# Fitting a minibinder to the helices of an AraC/XylS-type protein

A binder for this site had to cover exposed hydrophobic side chains on neighboring helices while accommodating the polar and charged groups scattered among them. The target was an HTH araC/xylS-type domain-containing protein from Paenibacillus herberti, possibly a single domain of it. All complexes described here were computer models, and every binding outcome was a prediction drawn from them, with nothing measured.

Target sequence: METMLRVLSEMNINSTLYAKQFRSRAESGDTEEMWSYVLEVSTVICERIQYSNTPSEMEIGSKLLDYVNRNYTESDVSLKSLAAMIDMSVSSVSKTFKEVAGVNFYDYLSRLRMERAKELLRENSGDMEKIASTVGYENVYSFKRAFARYEGIKPGEYAQKWDGAG

The starting binder had 69 residues: MREDLREFLRYLRELGRELRREGHEDLMPEVAETALEVLYDFYRRGSFDVEEGKRYVRSAVEKQLRARQ

Predicted starting complex, target first:
Amino acid sequence: METMLRVLSEMNINSTLYAKQFRSRAESGDTEEMWSYVLEVSTVICERIQYSNTPSEMEIGSKLLDYVNRNYTESDVSLKSLAAMIDMSVSSVSKTFKEVAGVNFYDYLSRLRMERAKELLRENSGDMEKIASTVGYENVYSFKRAFARYEGIKPGEYAQKWDGAG
Amino acid sequence: MREDLREFLRYLRELGRELRREGHEDLMPEVAETALEVLYDFYRRGSFDVEEGKRYVRSAVEKQLRARQ
């Protein structure tokens, strides 16, 4: 019951009407009539899926995600640069990206950069400024703050943990 | 309507007949909720794999049947 109401409401389908009809049929105890109604609702949902998920919207979201995955080390990657690249508003890009990636843009970007930073720190612990620039930070202080927030320890402390171990 | 969506609806219709035929009509409300969750997940993700949807619904049915034994 709650699942049906939530799904219909989030898809902008008249959830109140369909919830009433479902309750009435469920209370009747007639499983055939209830199942027939579920098939009718499923058909309405399928029509909404077909209408809402155009190939161009899916293509744009996929392109945004692929671009970020390939270019996260460039310091100019931002919602603004993505918006300019595909001629959309910043708010539209932010929403589209979150729908495809499952998390907001800056959390996703930070994750990619920090996981790469961990690899670099395991391989070469010595030059924080170079590591910061390699993963896309313009200054080492911003990198150190982001890393500590992400990992809970400073990059130098992380590197000591893995010194010579690989 | 897209043929993959039409095929999923056909699968649900056939599943309902199967459950009734096997005497498992009391599972139909939970199976219905599972089917709606699959369709909503497709809507949210922006892609639909009809075979994945069928497997998910079938798995839920089989889990409920095992719980009866």

Each variant was built from, and compared with, the best design so far, called the parent. Changes always refer to the binder, and target residues are labeled as such.

## The binder's N-terminus and second helix

The first variant was R2F/E33Q/L36F/Y43M. R2 had hydrogen-bonded through its backbone to target Q50, and E33 to the backbone of target M1. L36 had touched target M4, while Y43 lay against target M11, I49 and S52. Predicted affinity fell. No reliable binding arrangement emerged, so the loss could not be traced to any one change.

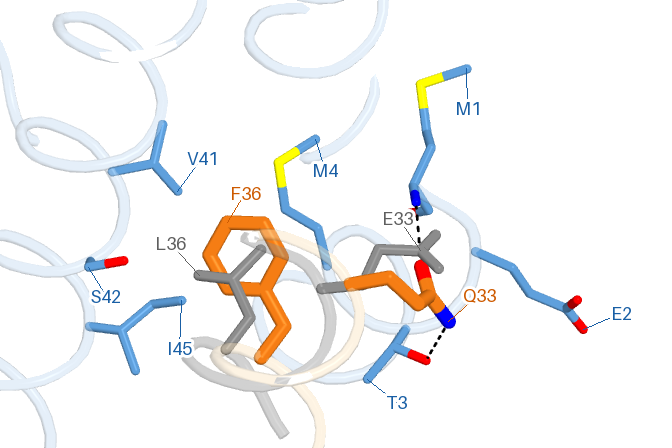
L36F and E33Q near target M1, T3, M4 and I45, with old side chains gray, new ones orange and target residues blue. Each close-up shows one of several predicted models, with close polar atoms joined by dashes; the text counts only contacts that most of the models share.

M1L/L36F changed the binder's first residue, which had rested on target C46, along with the leucine beside target M4. Predicted affinity rose, and this variant became the parent. L1 reached target C46, E47 and Q50, while F36 spanned target M4, V38, V41 and I45. The larger ring plausibly filled hydrophobic space between target helices, although either change could have supplied the gain. L36F had also been in the first variant, suggesting that its companions caused that loss.

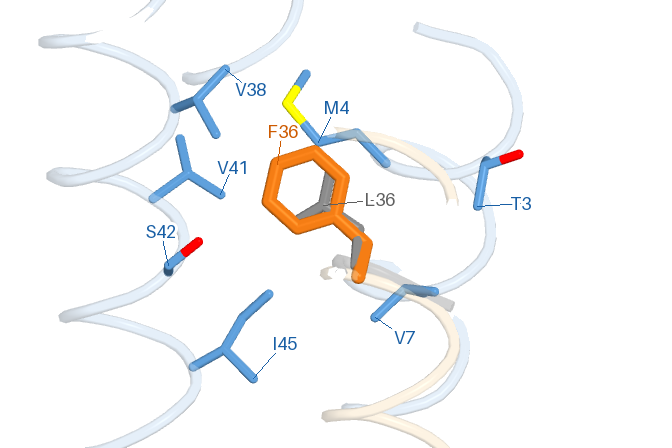
L36F among target M4, V38, V41 and I45.

Next came L1H/R13W/F36N/Y40E. Besides the newly placed L1 and F36, it replaced R13, which had touched target L39, and Y40, which had covered target V7, E10 and M11. Predicted affinity fell sharply, and the binder had no dependable placement. Losing the ring at 36 and putting an acid near target E10 were both plausible costs.

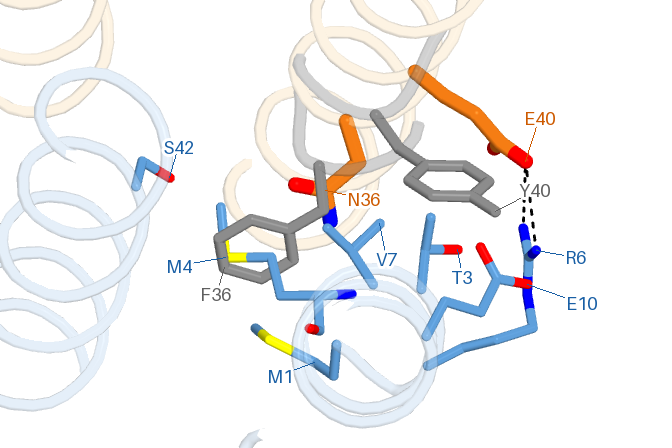
F36N and Y40E near target M4, R6, V7 and E10.

L1K/E33K put lysines in place of the leucine against target C46, E47 and Q50 and the glutamate at target M1 and T3. There was a fall in predicted affinity. K1 made no lasting contact, and K33 still touched target T3 but lacked the hydrogen bond to target M1. Lysine cannot accept such a bond, and its charged tip may have favored water over the surface L1 had covered.

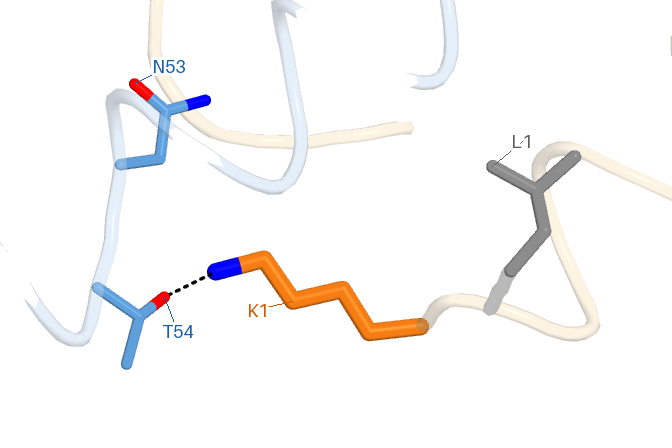
L1K with target N53 and T54, the old binder superimposed on the new pose.

In L1N/Y43Q, amides replaced that same leucine and the tyrosine against target M11, I49 and S52. Predicted affinity fell steeply, with no convincing complex to inspect. Both changes reduced the nonpolar surface on offer, which probably suited these partly hydrophobic patches poorly.

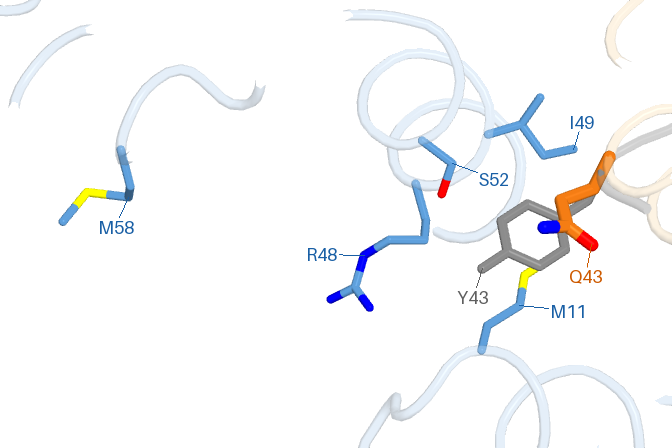
Y43Q beside target M11, R48, I49 and S52.

## The surface around target V7 and E10, and neighboring contacts

R13E/R20M/Y40A/F48V altered arginines that had touched target L39 and E32, respectively, the tyrosine over target V7, E10 and M11, and a phenylalanine with no regular target partner. Predicted affinity rose, and all four changes were carried forward. E13 stayed on target L39, M20 met target T31 and E32, and V48 grazed target I49. A40 touched only target V7, while the binder's R44 now formed a salt bridge with target E10, despite lying near the like-charged target R6. Removing the tyrosine may have made room for that pairing, but no change was tested alone.

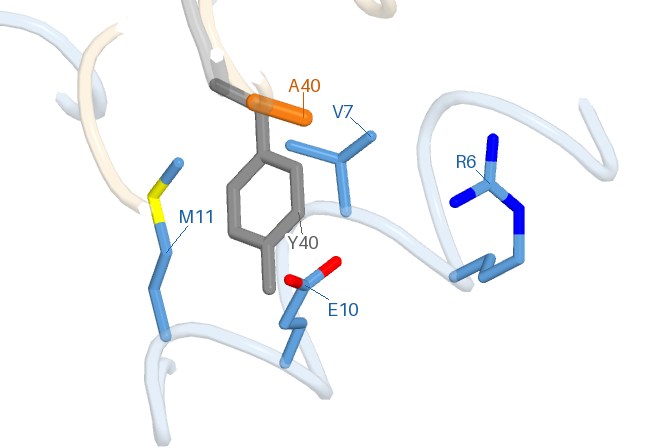
Y40A facing target R6, V7, E10 and M11.

The variant M20Y/V31N/L39H/Y43F changed M20 at target T31 and E32, V31 at target W35, L39 at target S42, I45 and I49, and Y43 at target M11, I49 and S52. The result was a large fall in predicted affinity, and the models offered no trustworthy pose. Every replacement of Y43 had now accompanied such a loss of pose, hinting that tyrosine mattered, though other changes always came with it.

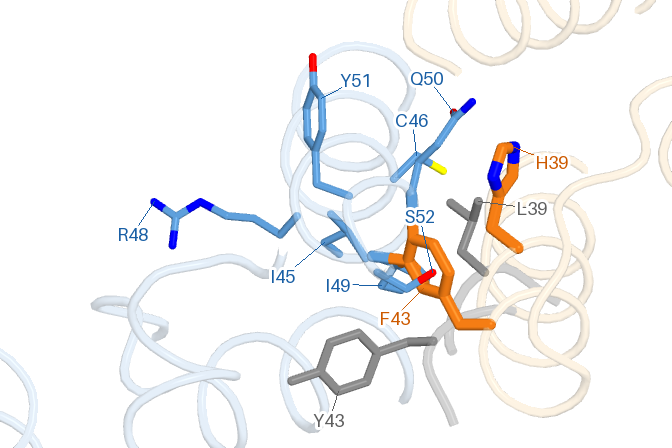
Y43F and L39H near target I45, C46, I49 and S52.

L9A/G16F/A40Y/R44E shortened the leucine on target S42, T43 and C46 and enlarged a glycine that had brushed target W35. It also restored tyrosine over target V7 and reversed the charge paired with target E10. Predicted affinity fell a long way. F16 reached target L39 and Y40 regained its old partners, but neither A9 nor E44 kept hold of the target. The lost leucine packing and salt bridge probably outweighed the added aromatic surface.

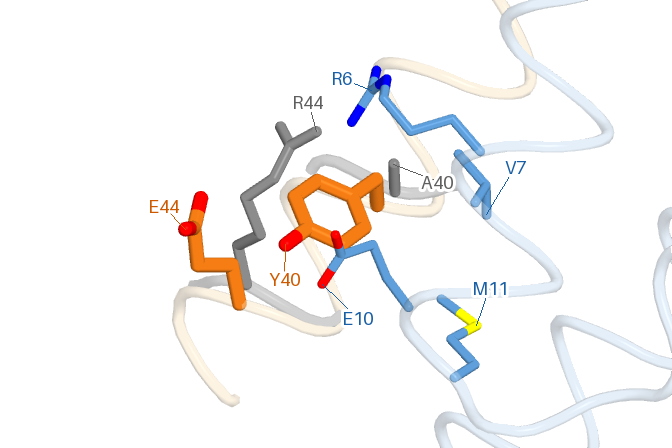
A40Y and R44E opposite target R6, V7, E10 and M11.

## The helix from target W35 to Q50, and the contacts at target T3

E33T/L39Q replaced the glutamate on target T3 and the leucine on target S42, I45 and I49. Predicted affinity held about level, and the parent stayed. T33 still met target T3, while Q39 lay against target S42 and I45 and hydrogen-bonded to the serine. That bond may have offset the lost contact with target I49.

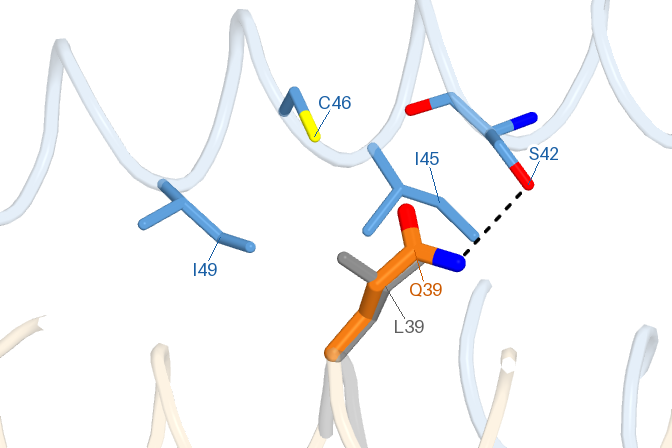
L39Q alongside target S42, I45, C46 and I49.

L5K/E13Q/L39G/R44K involved L5, which had lain on target C46, I49 and Q50, and E13, on target L39. It also removed the binder's L39 side chain from target S42, I45 and I49 and swapped the base paired with target E10. Predicted affinity fell heavily. Q13 kept its contact and K44 its salt bridge, but G39 only skimmed the surface. K5 hydrogen-bonded to the backbone of target C46 and reached target Y51, while binder L1 lost target C46 and binder R2 lost target Q50. An emptied position 39 and a displaced N-terminus were the likely costs.

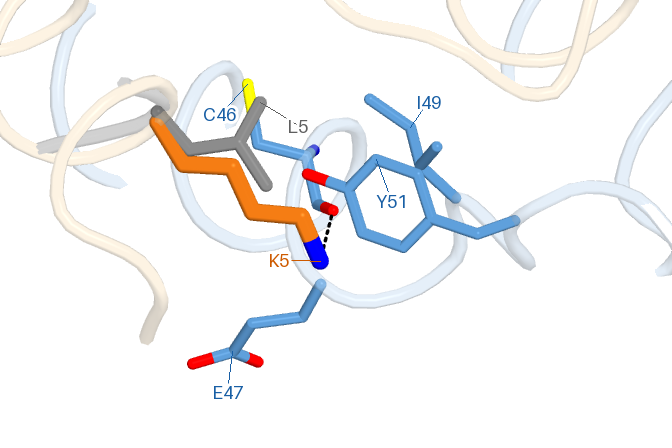
L5K near target C46, E47, I49 and Y51, with the old binder overlaid on the new pose.

With E37P/A40D, the residues changed were a glutamate on target T3 and the alanine on target V7. Predicted affinity fell. Both contacts survived, but D40 sat close to the like-charged target E10, and binder L12 lost its backbone hydrogen bond to target W35. Charge repulsion could explain the decline, as could proline's tendency to distort a helix.

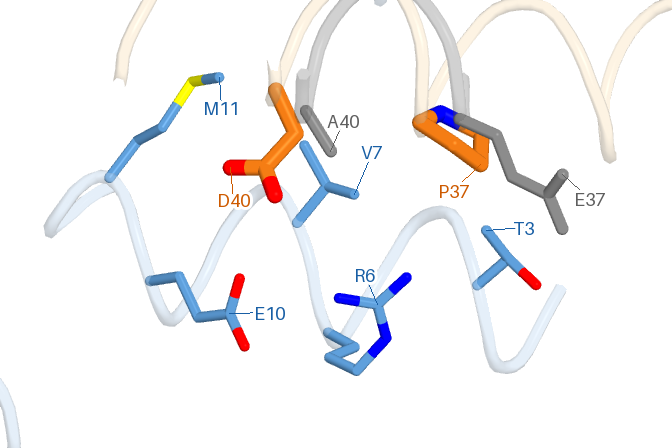
A40D and E37P near target T3, R6, V7 and E10.

R2P/L12F/E37L/F42L changed R2 and L12, whose backbones had hydrogen-bonded to target Q50 and W35, respectively, plus E37 on target T3 and F42 on target I49. A steep fall in predicted affinity followed. F12 spread across target W35, V38, L39 and S42, and L37 stayed on target T3. However, both backbone bonds disappeared, and L42 scarcely reached target I49. Proline has no backbone NH to donate, and the bulky F12 may have shifted the helices, so broader contact did not mean a better fit.

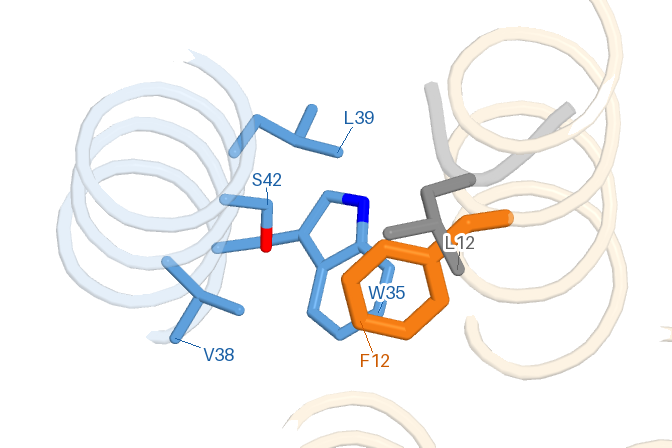
L12F against target W35, V38, L39 and S42.

E13W/L39Y introduced aromatic rings where E13 had met target L39 and the binder's L39 had met target S42, I45 and I49. Predicted affinity was essentially unchanged, so the parent was retained. W13 kept the same partner, while Y39 touched target S42, I45 and C46 and hydrogen-bonded to the serine. Like glutamine, tyrosine apparently traded contact with target I49 for a polar interaction.

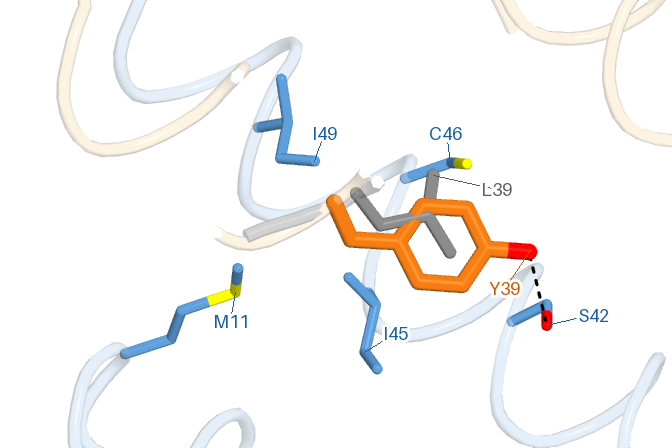
L39Y beside target S42, I45, C46 and I49.

## Where the binder's second helix met target T31, M34 and M4

P29G/E33D replaced a proline that had only grazed target M34 and shortened the acid on target T3. Predicted affinity rose, making this the new parent. G29 had no persistent target contact and D33 remained on target T3, so the contacts did not explain the gain. A subtle adjustment of the binder's backbone was one possibility.

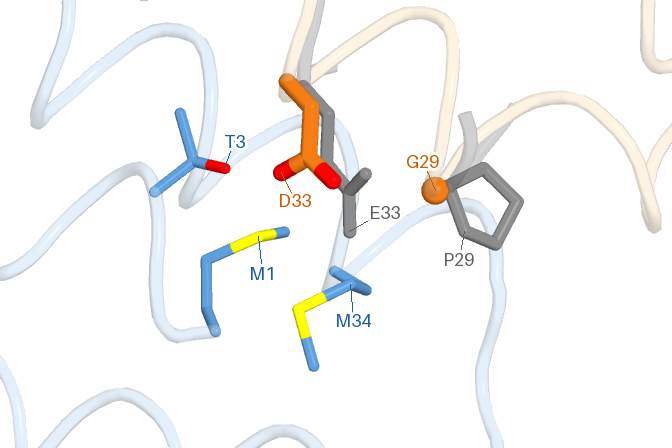
E33D and P29G near target M1, T3 and M34.

In R2S/M28L, the outgoing arginine had both touched and hydrogen-bonded to target Q50, and the methionine had lain on target T31 and W35. Predicted affinity stayed much the same, and neither change was kept. S2 preserved the backbone hydrogen bond, suggesting that the arginine side chain was dispensable. L28 lost target T31 but still covered target W35, which binder M20 now also reached.

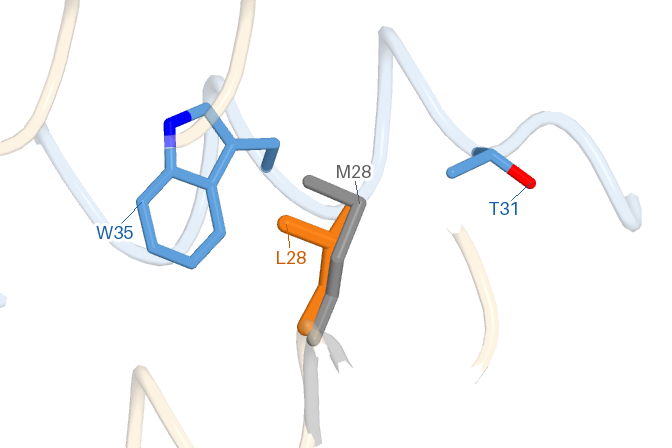
M28L next to target T31 and W35.

M20H/F36N changed the methionine on target T31 and E32 and the phenylalanine among target M4, V38, V41 and I45. Predicted affinity fell markedly. H20 had no stable partner, N36 retained only target M4, and binder L12 lost its bond to target W35. Both variants containing F36N had suffered large falls, consistent with a small polar residue leaving this hydrophobic space unfilled, although M20H may have contributed here.

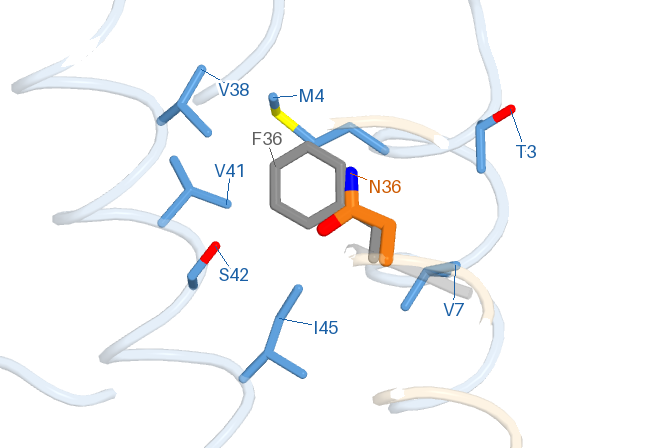
F36N amid target M4, V38, V41 and I45.

## What the target asks of a binder

The best design overall combined M1L/R13E/R20M/P29G/E33D/L36F/Y40A/F48V. Its predicted affinity was far above that of the start, and its interface was modeled with confidence.

Final sequence: LREDLREFLRYLEELGRELMREGHEDLMGEVADTAFEVLADFYRRGSVDVEEGKRYVRSAVEKQLRARQ

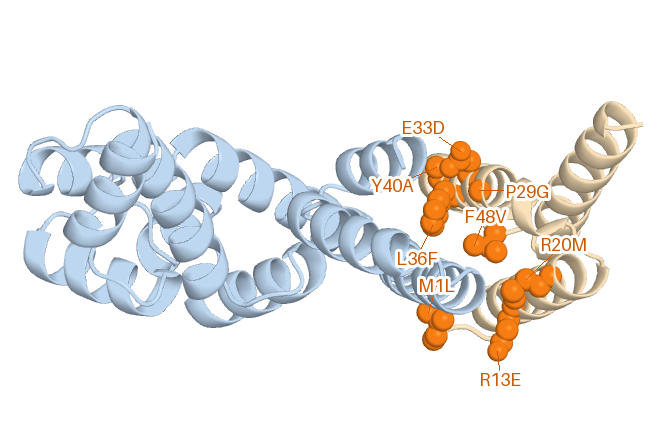
The whole final complex, with the target pale blue, the binder pale orange and side chains that differ from the start as orange spheres.

The predictions favored a hydrophobic center, with phenylalanine at binder position 36 among target M4, V38, V41 and I45, and leucines at 1, 5 and 9 around target C46. They also favored keeping F42 and Y43 against target I49, M20 by target T31 and E32, and the backbone hydrogen bonds from positions 2 and 12 to target Q50 and W35. Near target V7 and E10, the preferred pairing was a small residue at 40 with a positive charge at 44. Glycine at 29 and aspartate at 33 helped together, for unclear reasons. Position 39 accepted leucine, glutamine or tyrosine, and position 13 tolerated varied side chains.

Because changes came in groups, these preferences remained inferences. The predictions argued against a small polar residue at 36, polar replacements for the N-terminal leucines, stripping the side chains at 9 or 39, acids facing target E10, and proline at 2 or 37.